# Designing a minibinder against a Pasteurellaceae DUF6950 family protein

Target, a DUF6950 family protein from Pasteurellaceae: MRYLDWEKRLVDVIERHQNQPFLLGTLDCCQFARNCLVALSIENIPEIPNYNSLRDALSVLRELGGISGVAQYLTGKQSVSVLKAKRGDLLMIKSDDPVFNYQALAICVGNVALATGKNGPVPVNRDKWLKCWEI

Starting minibinder: SLEALIPLLIRLFSSSSDENSDTFFDLFFELLFEVGKENKKEDPEKTQKIQKFIFKLMKEFLKKRDER

This is the structural model for those sequences.
């Protein structure tokens, strides 16, 4: 369930992340996705266990069941087809980053999704979308 | 130039109906990322200034839409 003004809240989060450098454990794809969910949803969004090294990040990822497991942990939901994705929904997308097994979290903003890039959110086209969690 | 696009965007956002909010969000993000791509090579400070203006326009659009 979303706030009545969730669209403004989401825009504010995206603006805050604009031009911010990627930093594992602070501003990575999972933390960015969580920040978006916290902004738009009235539900309690659990915190991701802390990590500040590649080894710790991989351990947390394994404990939660991969990127898909992180999404289920954050949302408490099962995935649906990406064809059902709407603005504000959570996505798993295909990425070029081997650290997270070529997978990342993103937030749907319409025709594209936003994932954390080197210096802020970057667009991800629909052909890269793998799974969707309705928010 | 990218600065010439700003008045056109203001006009488009001001005339949109509530049913077309998804269309304007799509245009907003497309423009935001095109600005980042085109100007990042030459002038990052100008790029950031234009991006801030685009965010301001989107927030004004949402405010006016919610006020009706």

All structures and binding effects here are computed predictions, not experimental measurements.

## 1. What is Phe29→Leu/Leu62→Gln in the binder likely to do to binding?

Result: Likely diminish it greatly, so the starting design remains the current lead. On binder helix 2, Phe29 rests against the target's Ile14, Val109 and Leu114, while the smaller Leu reaches only Val109. On helix 3, Leu62 lies along target Glu7 and Lys8, and the polar Gln keeps only Lys8. Both substitutions probably cost nonpolar contact.

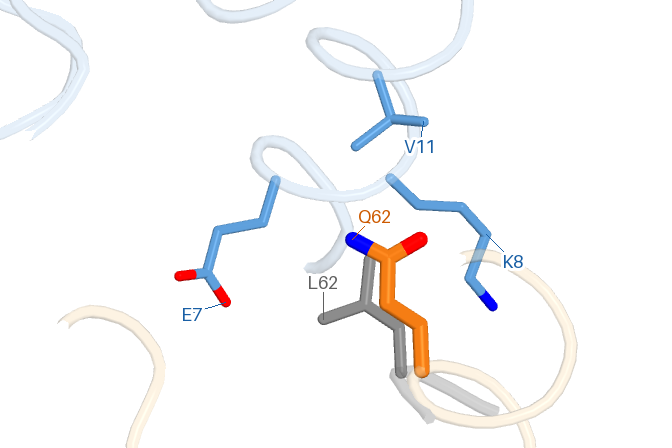
Leu62→Gln near target Glu7, Lys8 and Val11, with the old side chain gray, the new one orange and target residues blue. These views use one predicted model apiece and draw its polar contacts as dashes; a bond that most other predictions lack is treated as absent in the text.

## 2. Is Glu34→Phe/Lys59→Arg an upgrade?

Result: Yes, a predicted upgrade, and this mutant becomes the current lead. On helix 3, Arg59 keeps the salt bridges that Lys makes with target Asp12 and Glu15, and also leans against target Val11. Position 34, on helix 2, has no lasting contact with the target as either Glu or Phe. Arginine's longer reach is a plausible explanation, although the substitutions are not tried separately.

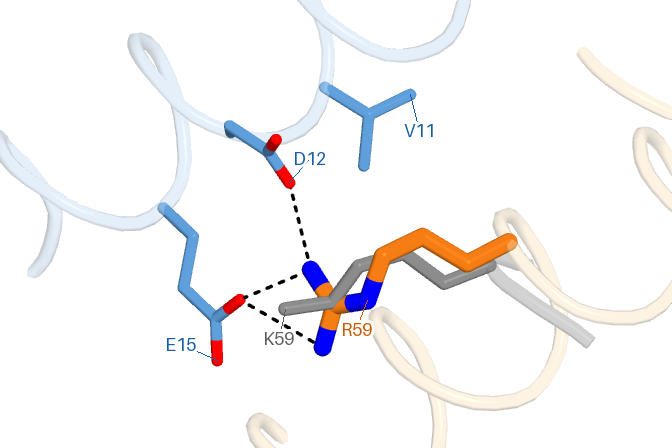
Lys59→Arg beside target Val11, Asp12 and Glu15.

## 3. Briefly: Phe55→Glu/Arg59→Tyr and binding?

Result: It is predicted to impair binding severely, and the mutant cannot be placed reliably on the target. In the current lead, Phe55 on helix 3 covers target Ile14, Glu15 and Gln18. Glu would replace that ring with a negative charge near Glu15, just as Tyr removes the positive charge at 59. Repulsion from this acidic patch is a reasonable guess.

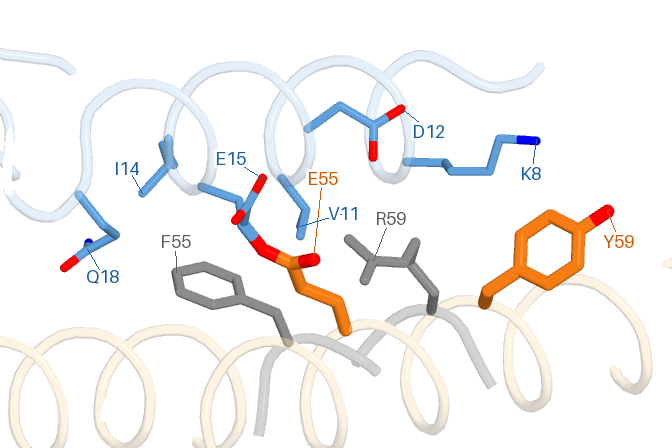
Phe55→Glu/Arg59→Tyr with target Val11, Asp12, Ile14, Glu15 and Gln18.

## 4. What is Gln51→His/Leu62→His likely to do to binding?

Result: Likely weaken it sharply. In the current lead, Gln51 on helix 3 hydrogen-bonds to target Asn19, and Leu62 sits against target Glu7 and Lys8. Histidine's rigid, polar ring may suit neither role, but no dependable bound arrangement emerges to show what changes.

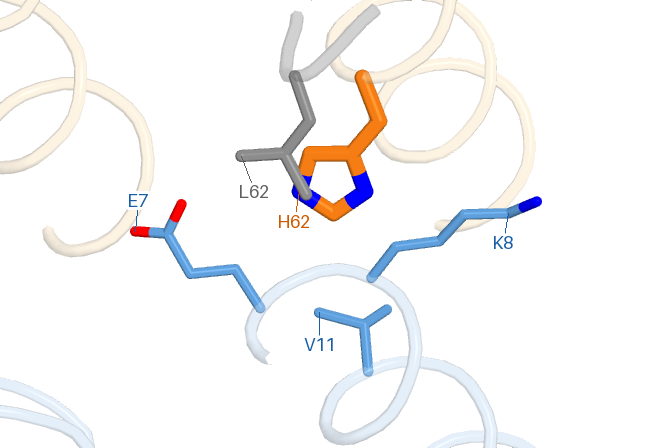
Leu62→His near target Glu7, Lys8 and Val11.

## 5. Is Phe25→Tyr/Phe55→His an upgrade?

Result: No, a large predicted downgrade. On helix 2, Tyr25 lies against target Arg87 as Phe does. His55 still meets target Ile14 and Glu15 and forms a hydrogen bond with Gln18, while binder Asp26 loses its bond to the backbone of target Asn111. The new bond may be poor compensation for a smaller, more polar ring at 55, and the hydroxyl at 25 could also carry a cost.

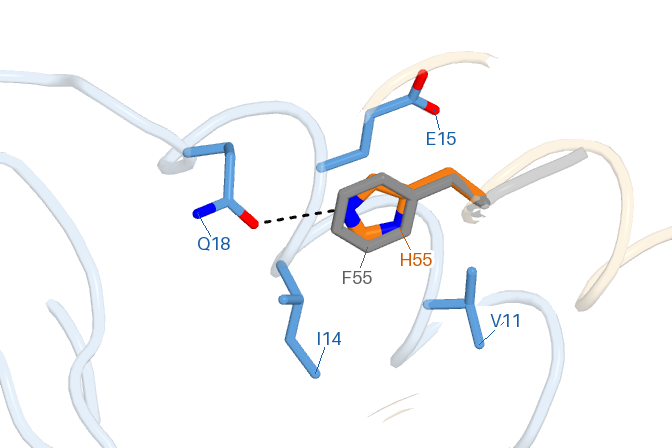
Phe55→His beside target Ile14, Glu15 and Gln18.

## 6. Briefly: Asp26→Phe/Leu62→Val and binding?

Result: It heavily impairs modelled binding. Asp26, on helix 2, hydrogen-bonds to both the side chain and backbone of Asn111 in a target loop. Phe touches target Asn111 and Val112 but cannot make those bonds. The shorter Val62 keeps target Glu7 and loses Lys8, so either substitution could contribute.

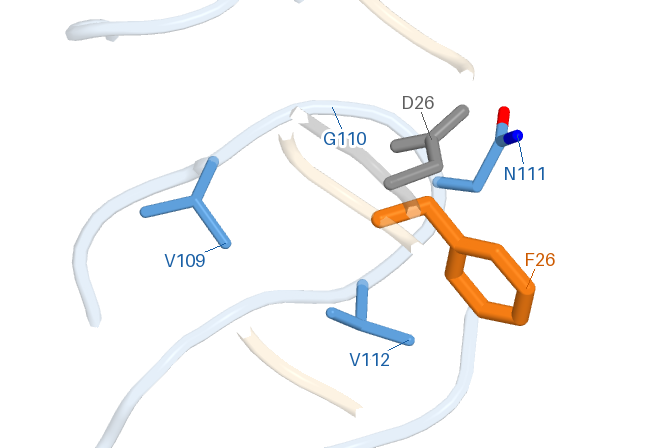
Asp26→Phe beside target Asn111 and Val112.

## 7. What is Asp22→Tyr/Phe33→Gly likely to do to binding?

Result: Likely reduce it substantially. Both positions lie on helix 2. Tyr22 touches target Arg87 and Gly110 but gives up Asp's salt bridge to Arg87. Phe33 covers a nonpolar strand surface formed by target Leu114, Pro121, Val122 and Pro123, whereas Gly only grazes Pro123. Glycine also tends to destabilize helices, which may compound these losses.

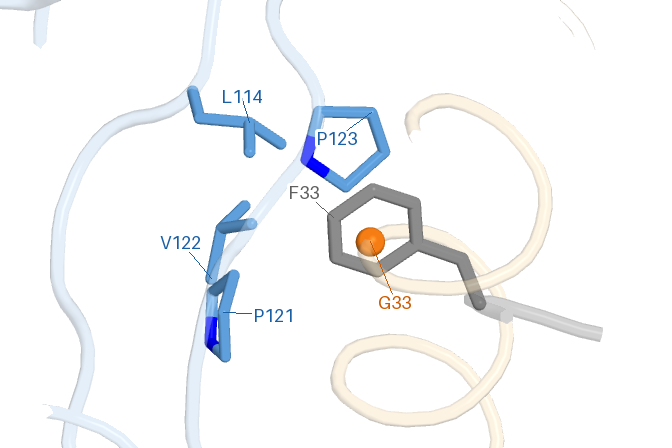
Phe33→Gly facing target Leu114, Pro121, Val122 and Pro123.

## 8. Is Phe25→Ala/Leu62→Met an upgrade?

Result: No, a steep downgrade in predicted binding. Ala25 scarcely reaches target Arg87, where Phe offers a broad ring face. Met62 keeps target Glu7 and Lys8 and adds Val11, but binder Asp22 now sits near the like-charged Glu7. Losing the ring may outweigh the added contact, though Met itself could be unfavorable.

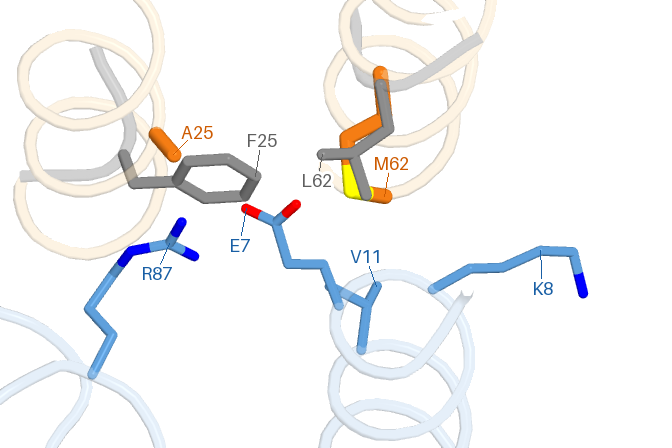
Phe25→Ala/Leu62→Met with target Glu7, Lys8, Val11 and Arg87.

## 9. Briefly: Asp22→Glu/Leu62→His and binding?

Result: It is expected to impair binding greatly. Glu22 preserves the salt bridge with target Arg87, and His62 still lies against target Glu7 and Lys8, so the contacts do not explain the drop. Leucine may simply suit the nonpolar stems of those side chains better, but every replacement so far comes with a second substitution.

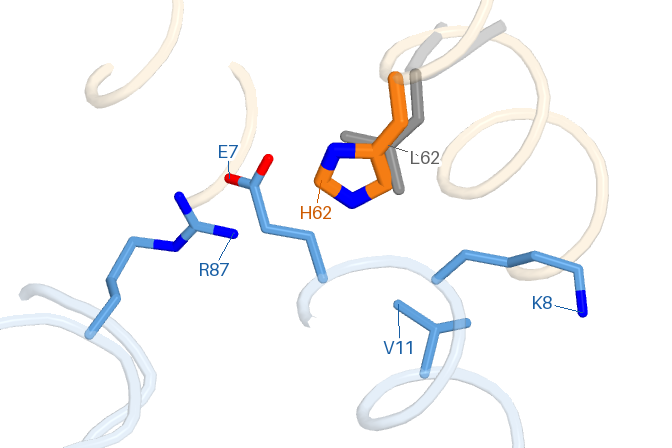
Leu62→His with target Glu7, Lys8, Val11 and Arg87.

## 10. What is Phe55→Tyr/Arg59→Tyr likely to do to binding?

Result: Likely little or nothing, and the current lead stays. Tyr55 trades target Ile14 for Val11, stays against Glu15 and Gln18, and hydrogen-bonds to Gln18. Tyr59 replaces the salt bridges to target Asp12 and Glu15 with hydrogen bonds and also rests on Lys8 and Val11. Mutant 3 differs only in having Glu55, so with Tyr59 present, the aromatic ring is strongly favored over the acid at 55.

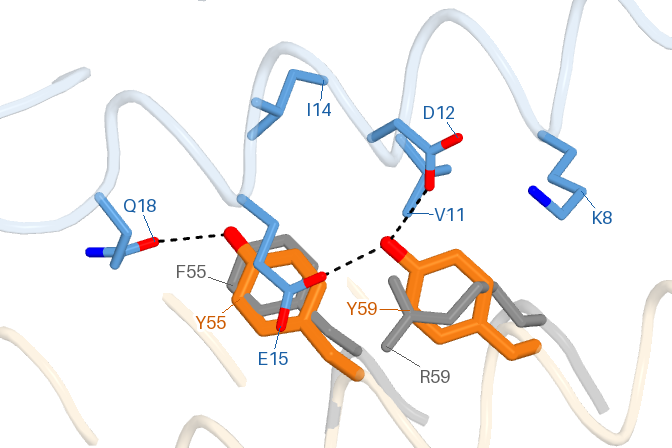
Phe55→Tyr/Arg59→Tyr with target Lys8, Val11, Asp12, Glu15 and Gln18.

## 11. Is Asp22→Phe/Phe33→Tyr an upgrade?

Result: No, a predicted downgrade. Phe22 sits against target Arg87 without the salt bridge. Tyr33 holds on to target Val122 and Pro123 but loses Leu114 and Pro121, perhaps because its hydroxyl fits poorly on that nonpolar surface. The decline is milder than in mutant 7, consistent with some benefit from keeping a ring of similar size at 33.

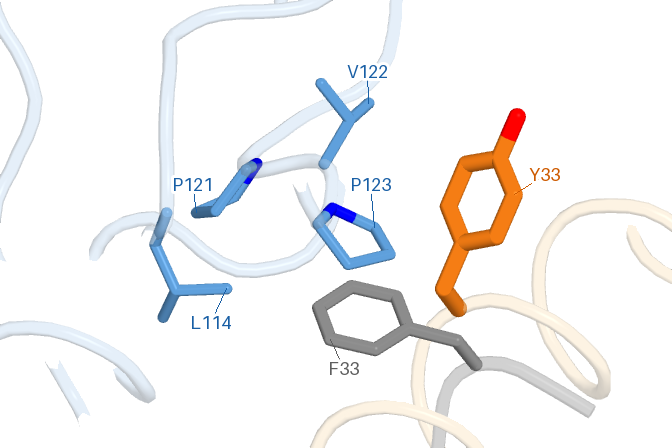
Phe33→Tyr facing target Leu114, Pro121, Val122 and Pro123.

## 12. Briefly: Phe33→Met/Leu62→Arg and binding?

Result: It badly impairs predicted binding, leaving the binder's placement uncertain. Met is nonpolar but lacks the flat face that Phe33 presents to the target's strands. Arg62 would bring a positive charge near target Lys8 as well as Glu7. Either could matter, but there are no trustworthy new contacts to judge by.

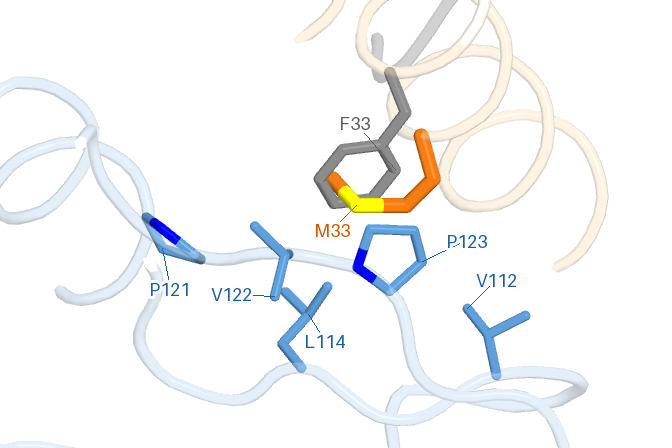
Phe33→Met near target Leu114, Val122 and Pro123.

## 13. What is Phe55→Lys/Met58→Leu likely to do to binding?

Result: Likely diminish it drastically, again with no reliable model of the complex. Lys55 could in principle pair with target Glu15, but it removes the ring that covers Ile14. One turn along helix 3, the branched Leu may not reproduce Met58's contact with target Val11. Together with the Glu55 mutant, this suggests that neither charge stands in well for Phe55.

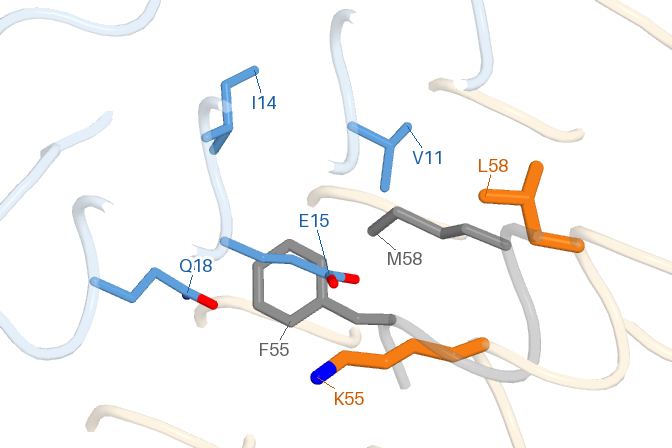
Phe55→Lys/Met58→Leu with target Val11, Ile14, Glu15 and Gln18.

## 14. Is Phe25→Tyr/Arg65→Tyr an upgrade?

Result: No, a major downgrade in the predictions. Tyr25 again keeps the contact with target Arg87. Arg65, near the end of helix 3, forms a salt bridge with target Glu7 despite lying close to the positive Arg87, while Tyr65 makes no persistent contact. The lost bridge may matter, but both Tyr25 mutants fare poorly, so that hydroxyl is also suspect.

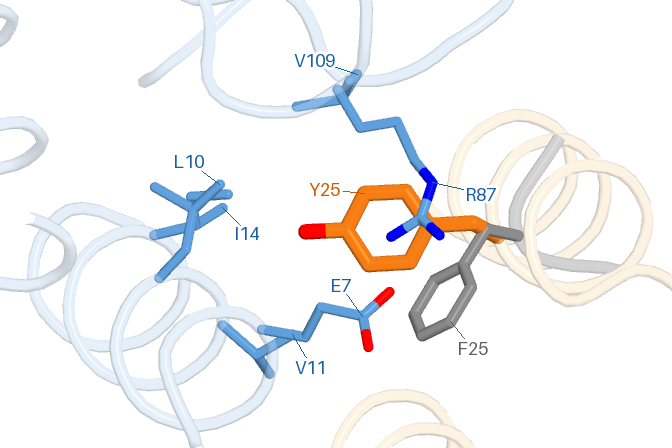
Phe25→Tyr near target Glu7, Val11, Ile14 and Arg87.

## 15. Briefly: Phe29→Ile/Lys52→Glu and binding?

Result: It impairs computed binding. Like Leu in mutant 1, Ile29 keeps target Val109 but loses Ile14 and Leu114, suggesting that a smaller aliphatic side chain cannot span this patch. Position 52, on helix 3, only brushes target Glu15 as either Lys or Glu, although an acid there may be mildly repulsive.

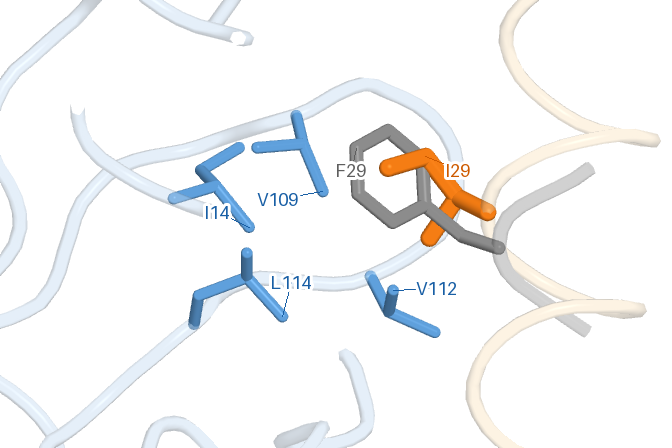
Phe29→Ile facing target Ile14, Val109 and Leu114.

## 16. What is Phe33→Thr/Arg65→Pro likely to do to binding?

Result: Likely weaken it a great deal. The small Thr33 makes only faint contact with target Pro123, leaving the rest of Phe's patch uncovered. Pro65 loses the salt bridge to target Glu7 and may distort the end of helix 3. Both changes plausibly add to the decline.

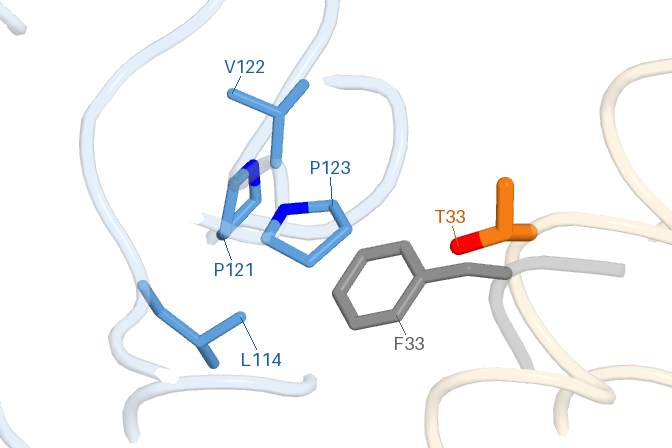
Phe33→Thr facing target Leu114, Pro121, Val122 and Pro123.

## 17. Is Lys37→Gln/Gln48→Asp an upgrade?

Result: Yes, a predicted upgrade, and this mutant becomes the current lead. On helix 3, Gln48 hardly meets target Asn19, whereas Asp48 hydrogen-bonds to it. Binder Gln51 switches its hydrogen bond from Asn19 to target Gln18, so both loop residues now have partners. That may explain the gain, though Gln37 on helix 2, which like Lys has no regular target contact, could help indirectly.

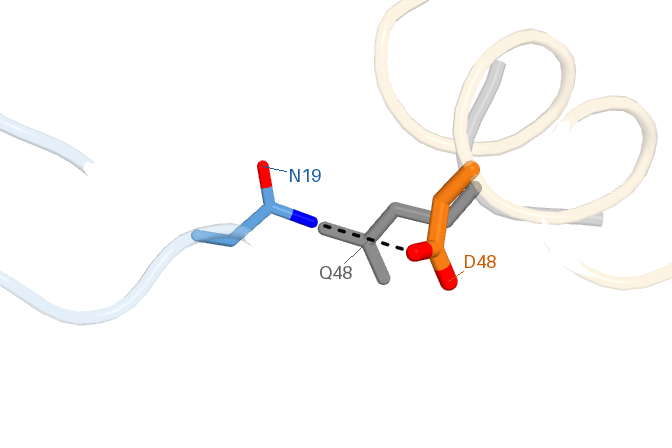
Gln48→Asp beside target Asn19.

## 18. Briefly: Ser16→Ala/Phe33→Trp and binding?

Result: It is predicted to impair binding severely. Position 16, on helix 1, does not engage the target as Ser or Ala. Trp33 keeps target Val122 and Pro123 but loses Leu114. Binder Asp48 also loses its bond to target Asn19, and Gln51 shifts back there from Gln18. The bulkier ring may nudge the binder out of position.

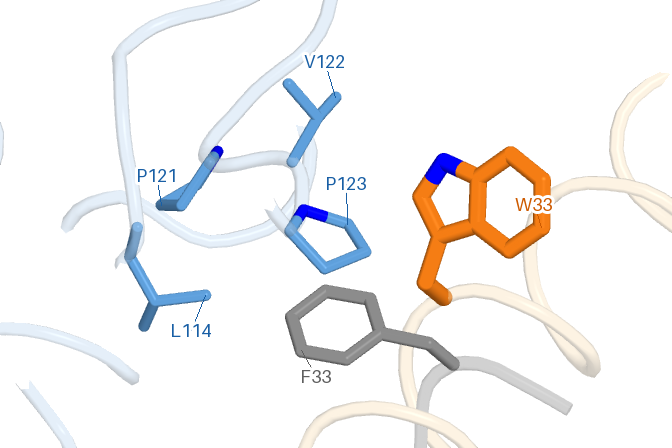
Phe33→Trp facing target Leu114, Val122 and Pro123.

## The final design

Mutant 17 is the best overall, carrying Glu34→Phe/Lys37→Gln/Gln48→Asp/Lys59→Arg. Its predicted binding is far better than that of the starting design, and its interface is modelled with confidence.

Final sequence: SLEALIPLLIRLFSSSSDENSDTFFDLFFELLFFVGQENKKEDPEKTDKIQKFIFKLMREFLKKRDER

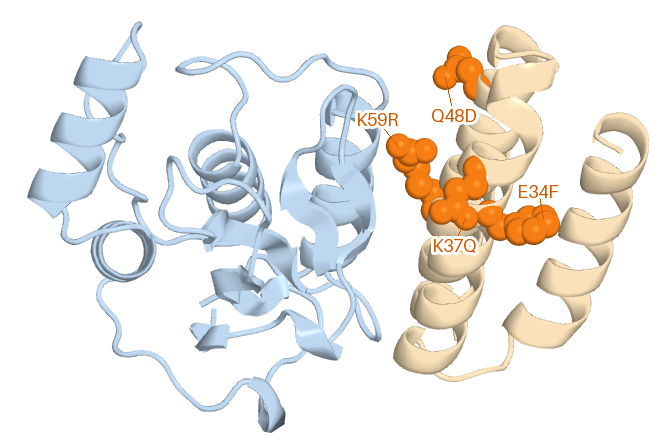
The whole final complex, with the target pale blue, the binder pale orange and the side chains that differ from the start as orange spheres.

## What this target wants from a binder

The predictions favor a nonpolar center built from binder helices 2 and 3, bordered by polar contacts. Because the substitutions come in pairs, most preferences at single positions are inferences.

On helix 2, they favor Phe25 against target Val11 and Arg87, Phe29 against Ile14 and Val109, and Phe33 over Leu114, Val122 and Pro123. Shape appears to matter at 33, where mutants with smaller, larger or more flexible side chains all fare worse. Asp22 supplies a negative charge for target Arg87, and Asp26 accepts hydrogen bonds from target Asn111.

On helix 3, they favor Phe55 over target Ile14, Glu15 and Gln18, Met58 against Val11, and Leu62 along Glu7 and Lys8. Arg59 pairs with target Asp12 and Glu15, although Tyr at both 55 and 59 does about as well. Arg65 bridges to target Glu7, while Asp48 and Gln51 hydrogen-bond to target Asn19 and Gln18.

The predictions argue against shrinking the central phenylalanines, adding a hydroxyl at 25, putting a charge or histidine at 55, replacing Leu62, or giving up the polar contacts of Asp22, Asp26 and Arg65. Both predicted gains leave the central residues in place and refine the polar contacts around them.